User: How does a small helical binder grip a surface where nonpolar side chains lie among charged ones, when every polar group it buries must give up water? The target is an Arc-like DNA binding domain-containing protein from Stenotrophomonas.

Target sequence: MSTPDTQFKLRLPADLKQKLERESEVAGRSLSAEIVHRLESSFSAASAVPGVMGLRAEIAVRRELANSTVAMLSRACAELVERRDNGGTGSYPRQAAGRTVEEALADAEDARDMFQRVVDAATLLLSELSIAEAKGEMVDLDEIRKRAKAWGVLH

Starting 65-residue minibinder: MSSLAERRAEQKKLVELYKEQMQSLFESRLSDNSSEEEKEKVKAFIDDMVAIFKKILEKDLEAAE

Here is the predicted structure of the unmutated complex.
């Protein structure tokens, strides 16, 4: 028998974690299983979880993954700034085609900015879903999914 | 709690997760019309960031010890 689940560390906003905990209790599975379920759903052509609740979870998980990536890129930027300022000059240590520390830093900053825009777009979509829920309004899920894909939040 | 081997396997999974995020955003912007140079530059950039992520996460693992 294999052990298909592995452990990893992912920082979640308390609000999102609370929501996932409530959803996992309703579904009768662990928090980790709920996250895995939603990630697996994000790779399918059609979500297995019905309606707005499934789409909300996909976007929320993608937002948190993007936010974690922003944090890692910010740390990479700090590492590169330290190298630049403390005598790490010349080519960035890659074998065949060296890049300067300055080039690596600029690229890391650009990447961080791109992922920050994904975080912001996902936050906007989640806010729309929350507002619609609070008002009891119907949501055009196809339209939201189309925008999410166009903005890089979903595939 | 978990062994060093298990924590290193988790670290490897985290690196793959961040790599997939980078690939999803940057490689999806490439097309069949993109030059091989552009494709190689994106791949090289992602590989560079992955190497830095590995170093950062290794430091985190050592600090948690």
């Amino acid at each position: 028998m294999s052990t298909p689940d592995t452990q990893f560390k992912l920082r979640l906003p308390a609000d999102l974690k609370q929501k996932l905990e409530r959803e996992s209790e309703v579904a009768g599975r662990s928090l980790s299983a709920e996250i895995v379920h939603r990630l697996e759903s994000s790779f399918s052509a059609a979500s297995a979880v019905p309606g707005v609740m499934g789409l909300r979870a996909e976007i929320a998980v993608r937002r948190e993954l993007a936010n974690s990536t922003v944090a890692m890129l910010s740390r990479a930027c700090a590492e590169l700034v330290e190298r630049r300022d403390n005598g790490g000059t010349g080519s960035y240590p890659r074998q065949a085609a060296g890049r300067t520390v300055e080039e690596a830093l600029a690229d890391a900053e650009d990447a961080r900015d791109m992922f920050q825009r994904v975080v912001d777009a996902a936050t906007l979509l989640l806010s729309e879903l929350s507002i619609a829920e609070a008002k009891g309004e119907m949501v055009d899920l196809d339209e939201i999914r189309k925008r999410a894909k166009a903005w890089g939040v979903l595939h | 709690m978990s062994s060093l081997a298990e924590r290193r396997a988790e670290q490897k999974k985290l690196v793959e997760l961040y790599k997939e995020q980078m690939q999803s955003l940057f490689e999806s912007r490439l097309s069949d019309n993109s030059s091989e140079e552009e494709k190689e530059k994106v791949k090289a950039f992602i590989d560079d960031m992955v190497a830095i992520f590995k170093k950062i996460l290794e430091k985190d693992l050592e600090a948690a010890e």

Reply: The binder lays two helices across a mostly helical site, so each substitution changes how side chains fit, pair or stay solvated there. All structures and binding outcomes here are computed, not measured. Each design is compared with the parent sequence, the best so far.

User: Does the M22Q design bind the target less or more avidly than the parent sequence?

Reply: Far less avidly, by prediction. M22, on the binder's first helix, packs against target F115, and with glutamine no reliable pose emerges. The two are similar in length, which suggests that the polar amide is the problem beside this aromatic ring.

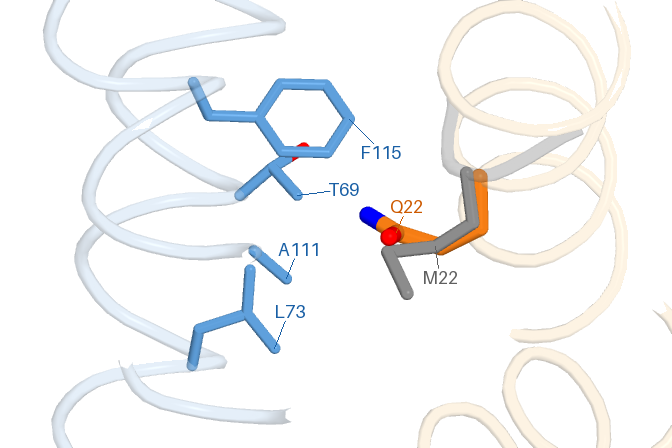
M22Q overlaid on the parent's pose, with the old side chain gray, the new one orange, and target T69, L73, A111 and F115 blue. The close-ups each come from a single predicted structure, whose polar contacts are dashed; only those that persist from model to model count as bonds in the text.

User: Verdict on F45H?

Reply: Strongly detrimental in the prediction. F45, on the second helix, covers target D107, A108 and A111, while the histidine design has no convincing placement. A smaller, more polar ring is probably a poor cover for two alanines.

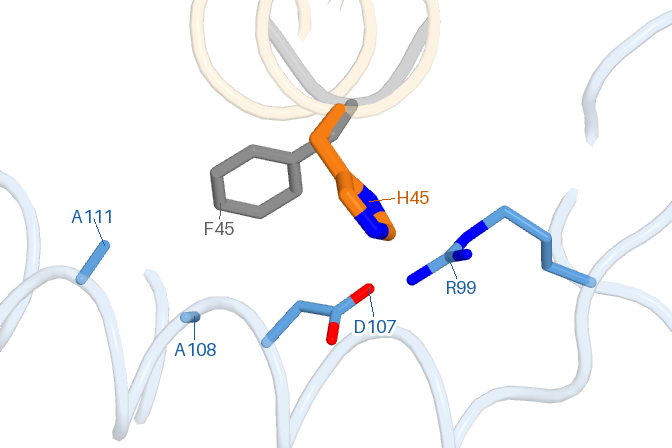
F45H overlaid on the parent's pose, with target R99, D107, A108 and A111.

User: Evaluate F26V: better binder, worse binder, or equivalent?

Reply: Equivalent, as modelled. F26 rests on target A111 and M114 from the first helix, whereas valine keeps no consistent contact. That packing appears dispensable, though the parent sequence stays.

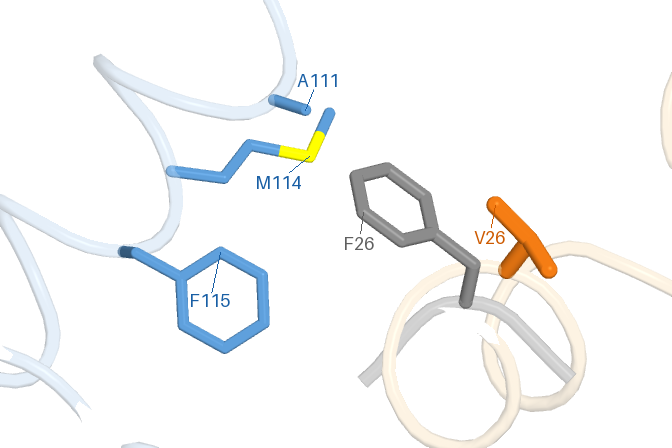
F26V with target A111, M114 and F115.

User: Is the binder worse after F26Y/D48N?

Reply: Yes, it is predicted to bind far worse, with no trustworthy pose. Tyrosine adds a hydroxyl to the ring that meets target A111 and M114, and asparagine removes the charge that pairs binder D48 with target R99. Either or both could be responsible.

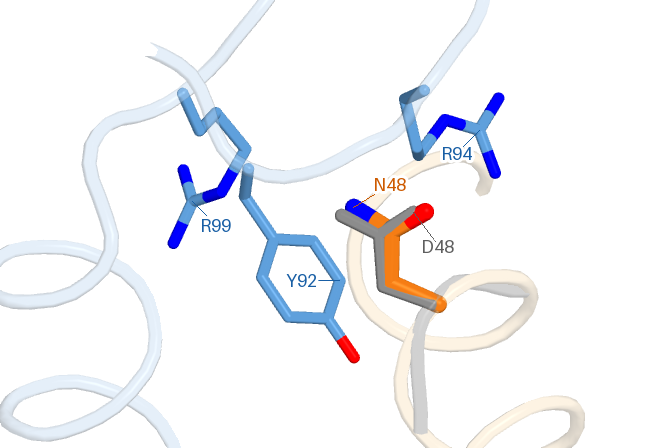
D48N from the F26Y/D48N design, overlaid on the parent's pose, with target Y92, R94 and R99.

User: Does M49I improve binding?

Reply: No, it is predicted to be roughly neutral and is not kept. M49, on the second helix, touches target L73 and A108, while isoleucine touches D107 and A108. The pose shifts, with binder L25 gaining target V118 and binder F45 losing A108, so the changes may offset each other.

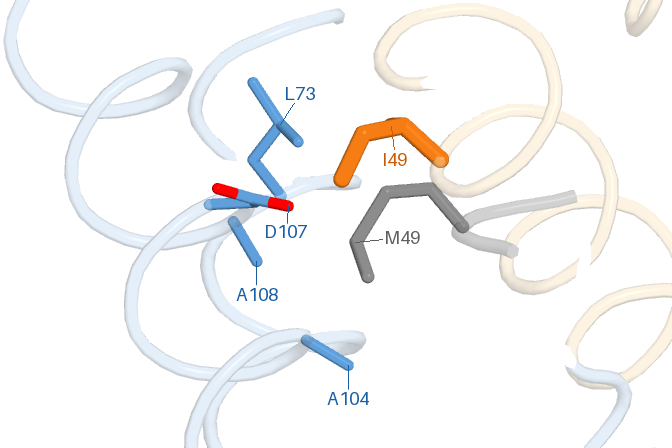
M49I with target L73, A104, D107 and A108.

User: Does the Q21R design bind less or more avidly?

Reply: Far less avidly, the prediction says. Q21, on the first helix, lies against target L65 and F115, and arginine leaves the complex without a dependable pose. A longer, charged side chain may be hard to accommodate between those nonpolar neighbours.

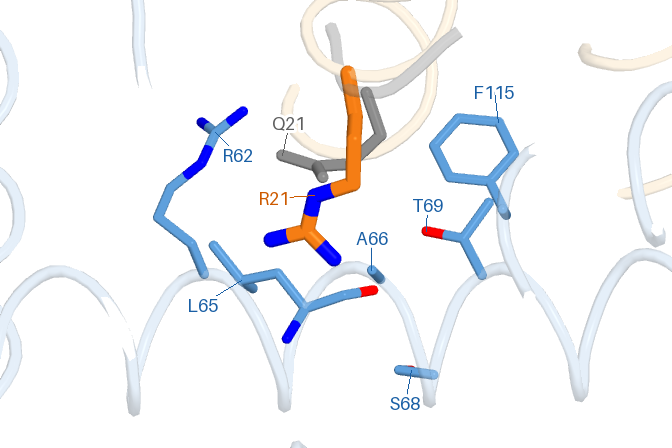
Q21R overlaid on the parent's pose, with target R62, L65, A66, S68, T69 and F115.

User: Verdict on I56Y?

Reply: Predicted to be severely detrimental. I56, on the second helix, fits against target M72, R75 and A76. The tyrosine design has no clear docking arrangement, plausibly because its ring is too large to sit so close to the target helix.

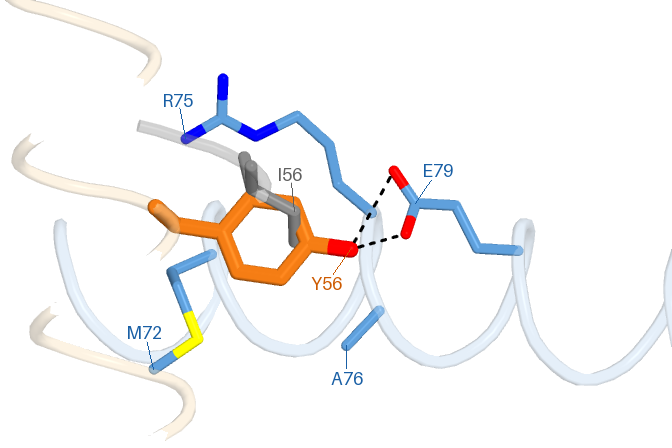
I56Y with target M72, R75, A76 and E79.

User: Is I52Q better, worse, or equivalent?

Reply: A much worse binder, as computed. Binder I52 nestles among target A76, L80 and Y92, and glutamine gives no reliable pose. Burying an amide in that largely nonpolar patch probably costs hydration with little in return.

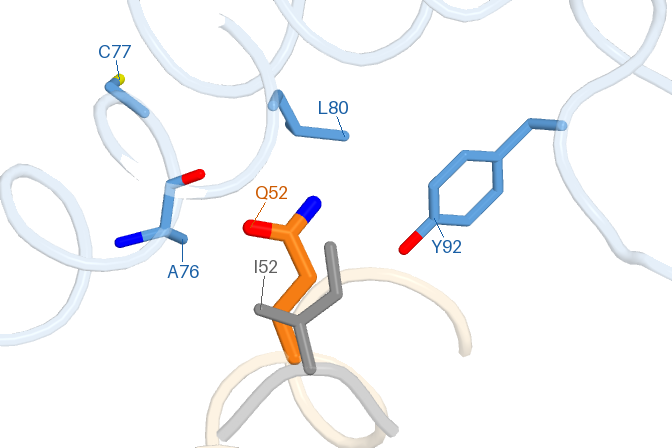
I52Q overlaid on the parent's pose, with target A76, C77, L80 and Y92.

User: Is the binder worse after M22R?

Reply: Yes, far worse in the prediction. The methionine contact with target F115 again gives way to an uncertain placement. Arginine can stack on aromatic rings, but its result and glutamine's together suggest that this position needs a nonpolar side chain.

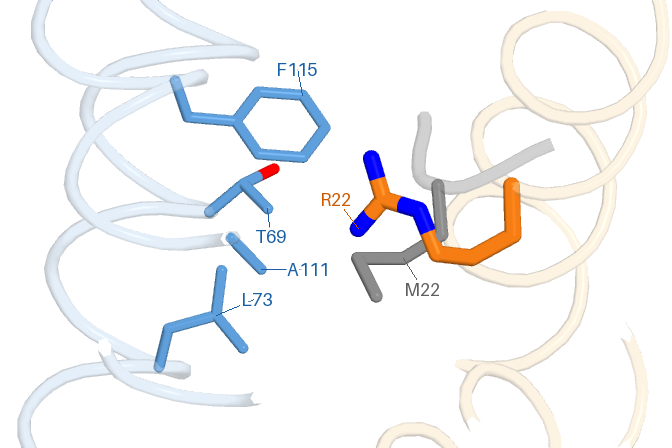
M22R overlaid on the parent's pose, with target T69, L73, A111 and F115.

User: Does Q21D improve binding?

Reply: No, it makes predicted binding much worse, and no pose is convincing. Aspartate is shorter than the glutamine that reaches target L65 and F115, and it is negative. Since both charges fare badly, a neutral side chain seems to suit this spot.

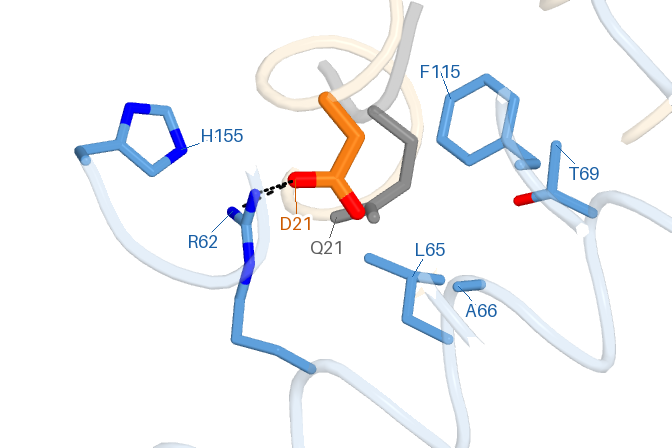
Q21D with target R62, L65, A66, T69, F115 and H155.

User: Does the Y18I design bind less or more avidly?

Reply: More avidly, by prediction, and it becomes the parent sequence. Y18, on the first helix, packs on target S68, T69 and M72 and hydrogen-bonds to S68. Isoleucine gives up that bond but keeps the packing. Meanwhile, binder Q21 gains contact with target A66 and hydrogen bonds to its backbone and to T69. The smaller side chain may let the helix settle where Q21 can use its amide.

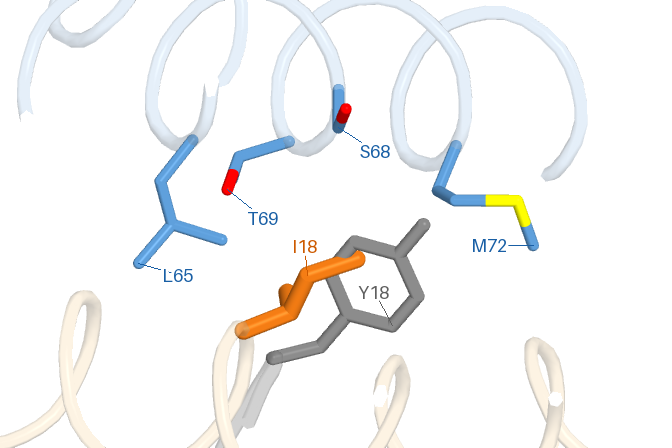
Y18I with target L65, S68, T69 and M72.

User: Verdict on L25A?

Reply: Beneficial, as modelled, so it joins Y18I in the parent sequence. L25, on the first helix, contacts target M114 and F115, while alanine touches only F115. Losing a contact does not explain the gain, though less bulk might ease the fit.

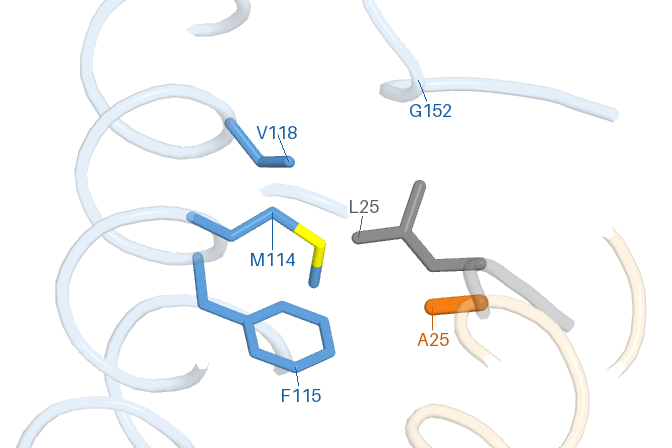
L25A with target M114, F115, V118 and G152.

User: Evaluate F53L: better, worse, or equivalent?

Reply: A far worse binder, by prediction. F53, on the second helix, spans target M72 and L73, but leucine reaches only M72. Binder A25 picks up target M114, while Q21 loses its hydrogen bonds to A66 and T69. The ring may therefore both fill space and help hold the other helix in position.

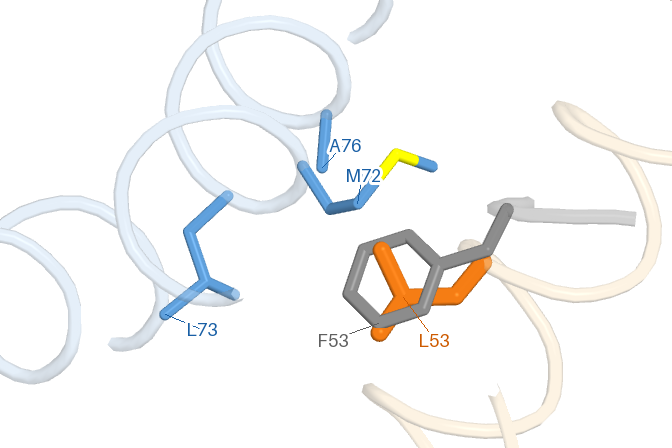
F53L with target M72, L73 and A76.

User: Is the binder worse after D48E/K59R?

Reply: No, it is predicted to bind better, and both second-helix substitutions carry forward. In the current parent sequence, D48 only grazes target P93, whereas the longer glutamate lies against R99 and forms a salt bridge with it. R59 keeps the salt bridge that K59 makes with target E79, and binder F26 loses contact with target F115. The extra reach at 48 is a plausible cause, but neither substitution is tested alone.

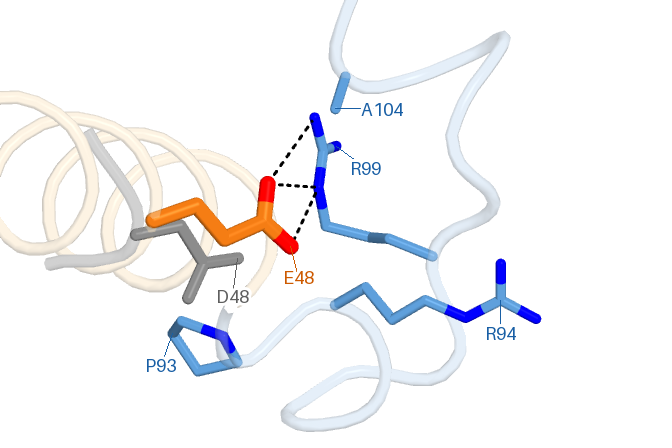
D48E from the D48E/K59R design, with target P93, R94, R99 and A104.

User: Does I18V improve binding?

Reply: No, predicted binding is worse. Binder I18 now touches target T69 and M72, and valine, one carbon smaller, keeps only T69. The hydrogen bond from binder Q21 to T69 also disappears. Valine seems too short for this site.

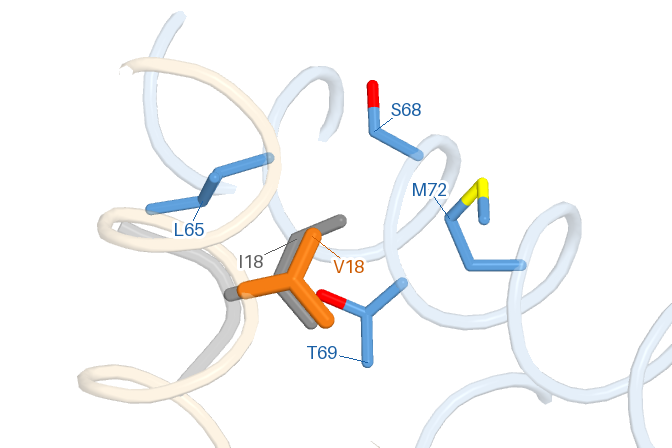
I18V with target L65, S68, T69 and M72.

User: Does the K55E design bind less or more avidly?

Reply: About equally avidly, as computed, so K55 stays. This second-helix lysine just brushes target S91, and glutamate just brushes P93. With so little contact with that loop, the charge appears to matter little.

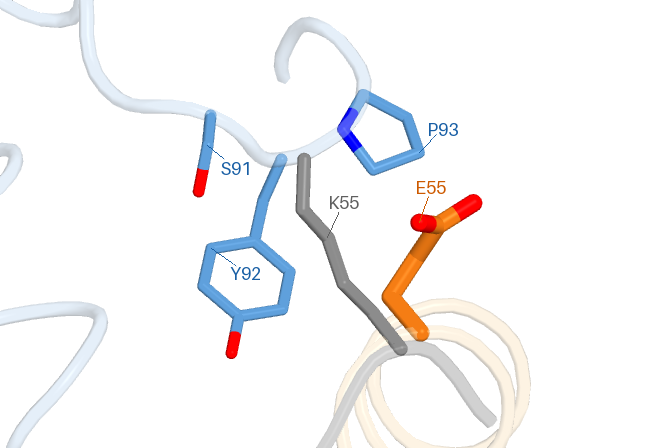
K55E with target S91, Y92 and P93.

User: Verdict on S24Q?

Reply: Neutral in the prediction, and not carried forward. S24, on the first helix, scarcely meets target H155, while glutamine packs against it and forms a hydrogen bond. H155 ends the target chain, where a bond may gain little over those available from water.

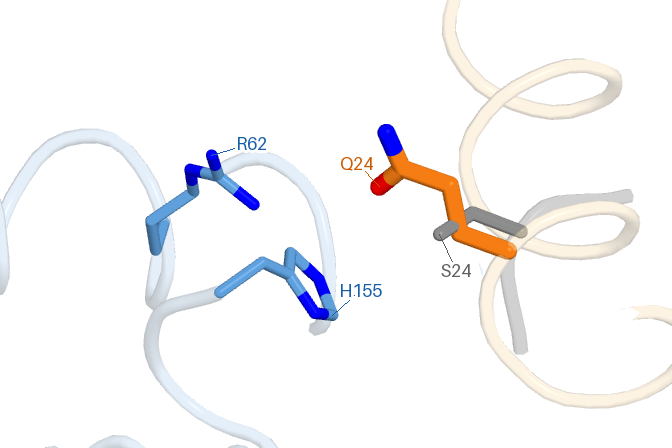
S24Q with target R62 and H155.

User: Evaluate I18L: better binder, worse binder, or equivalent?

Reply: A worse binder, as modelled. Leucine touches target T69 and M72 just as isoleucine does, but binder L17 loses target L65 and Q21 loses its hydrogen bond to T69. The two side chains are isomers, so branching probably matters through the way it positions neighbouring residues.

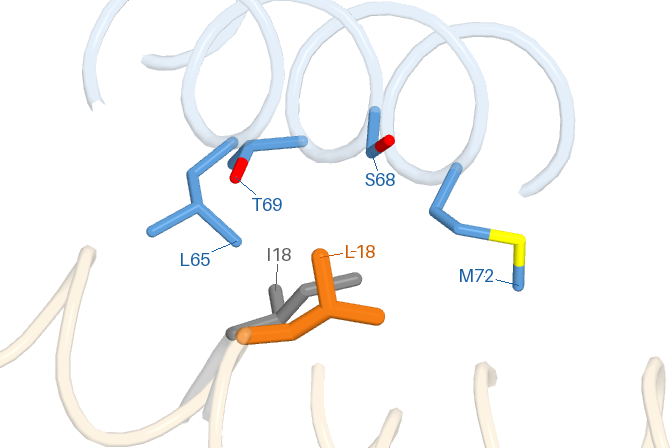
I18L with target L65, S68, T69 and M72.

User: Which design is best overall?

Reply: The one carrying Y18I/L25A/D48E/K59R. It is predicted to bind far better than the starting design, with a confidently modelled interface.

Final sequence: MSSLAERRAEQKKLVELIKEQMQSAFESRLSDNSSEEEKEKVKAFIDEMVAIFKKILERDLEAAE

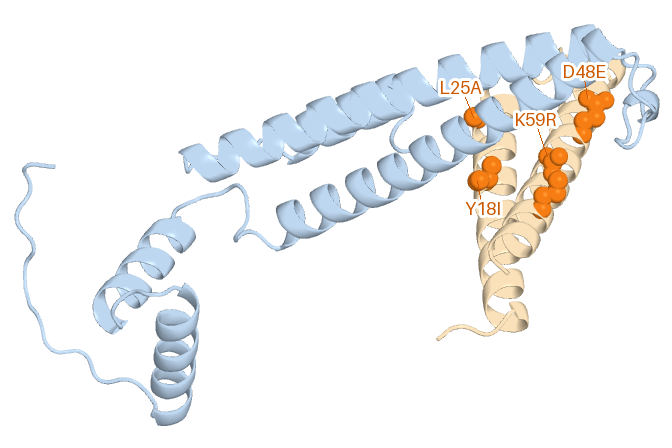
The final complex, with the target pale blue, the binder pale orange, and side chains that differ from the start as orange spheres.

User: What does this target want from a binder?

Reply: The predictions favor a closely fitted nonpolar core. On the binder's first helix, that means isoleucine at 18 against target T69 and M72, methionine at 22 against F115, and a small alanine at 25. Neutral Q21 packs on target L65 and F115 while hydrogen-bonding to T69. On the second helix, the predictions favor phenylalanine at 45 over target A108 and A111 and at 53 over M72 and L73, with isoleucine at 52 against A76, L80 and Y92 and at 56 against M72 and R75.

Around that core, binder E48, R59 and D60 pair with target R99, E79 and R75, although their separate contributions are unknown. Binder positions 24, 26, 49 and 55 tolerate the single substitutions tried. The predictions argue against polar replacements at 22, 45 and 52, a charge at 21, a bulky ring at 56, a smaller side chain at 53, and even valine or leucine in place of I18.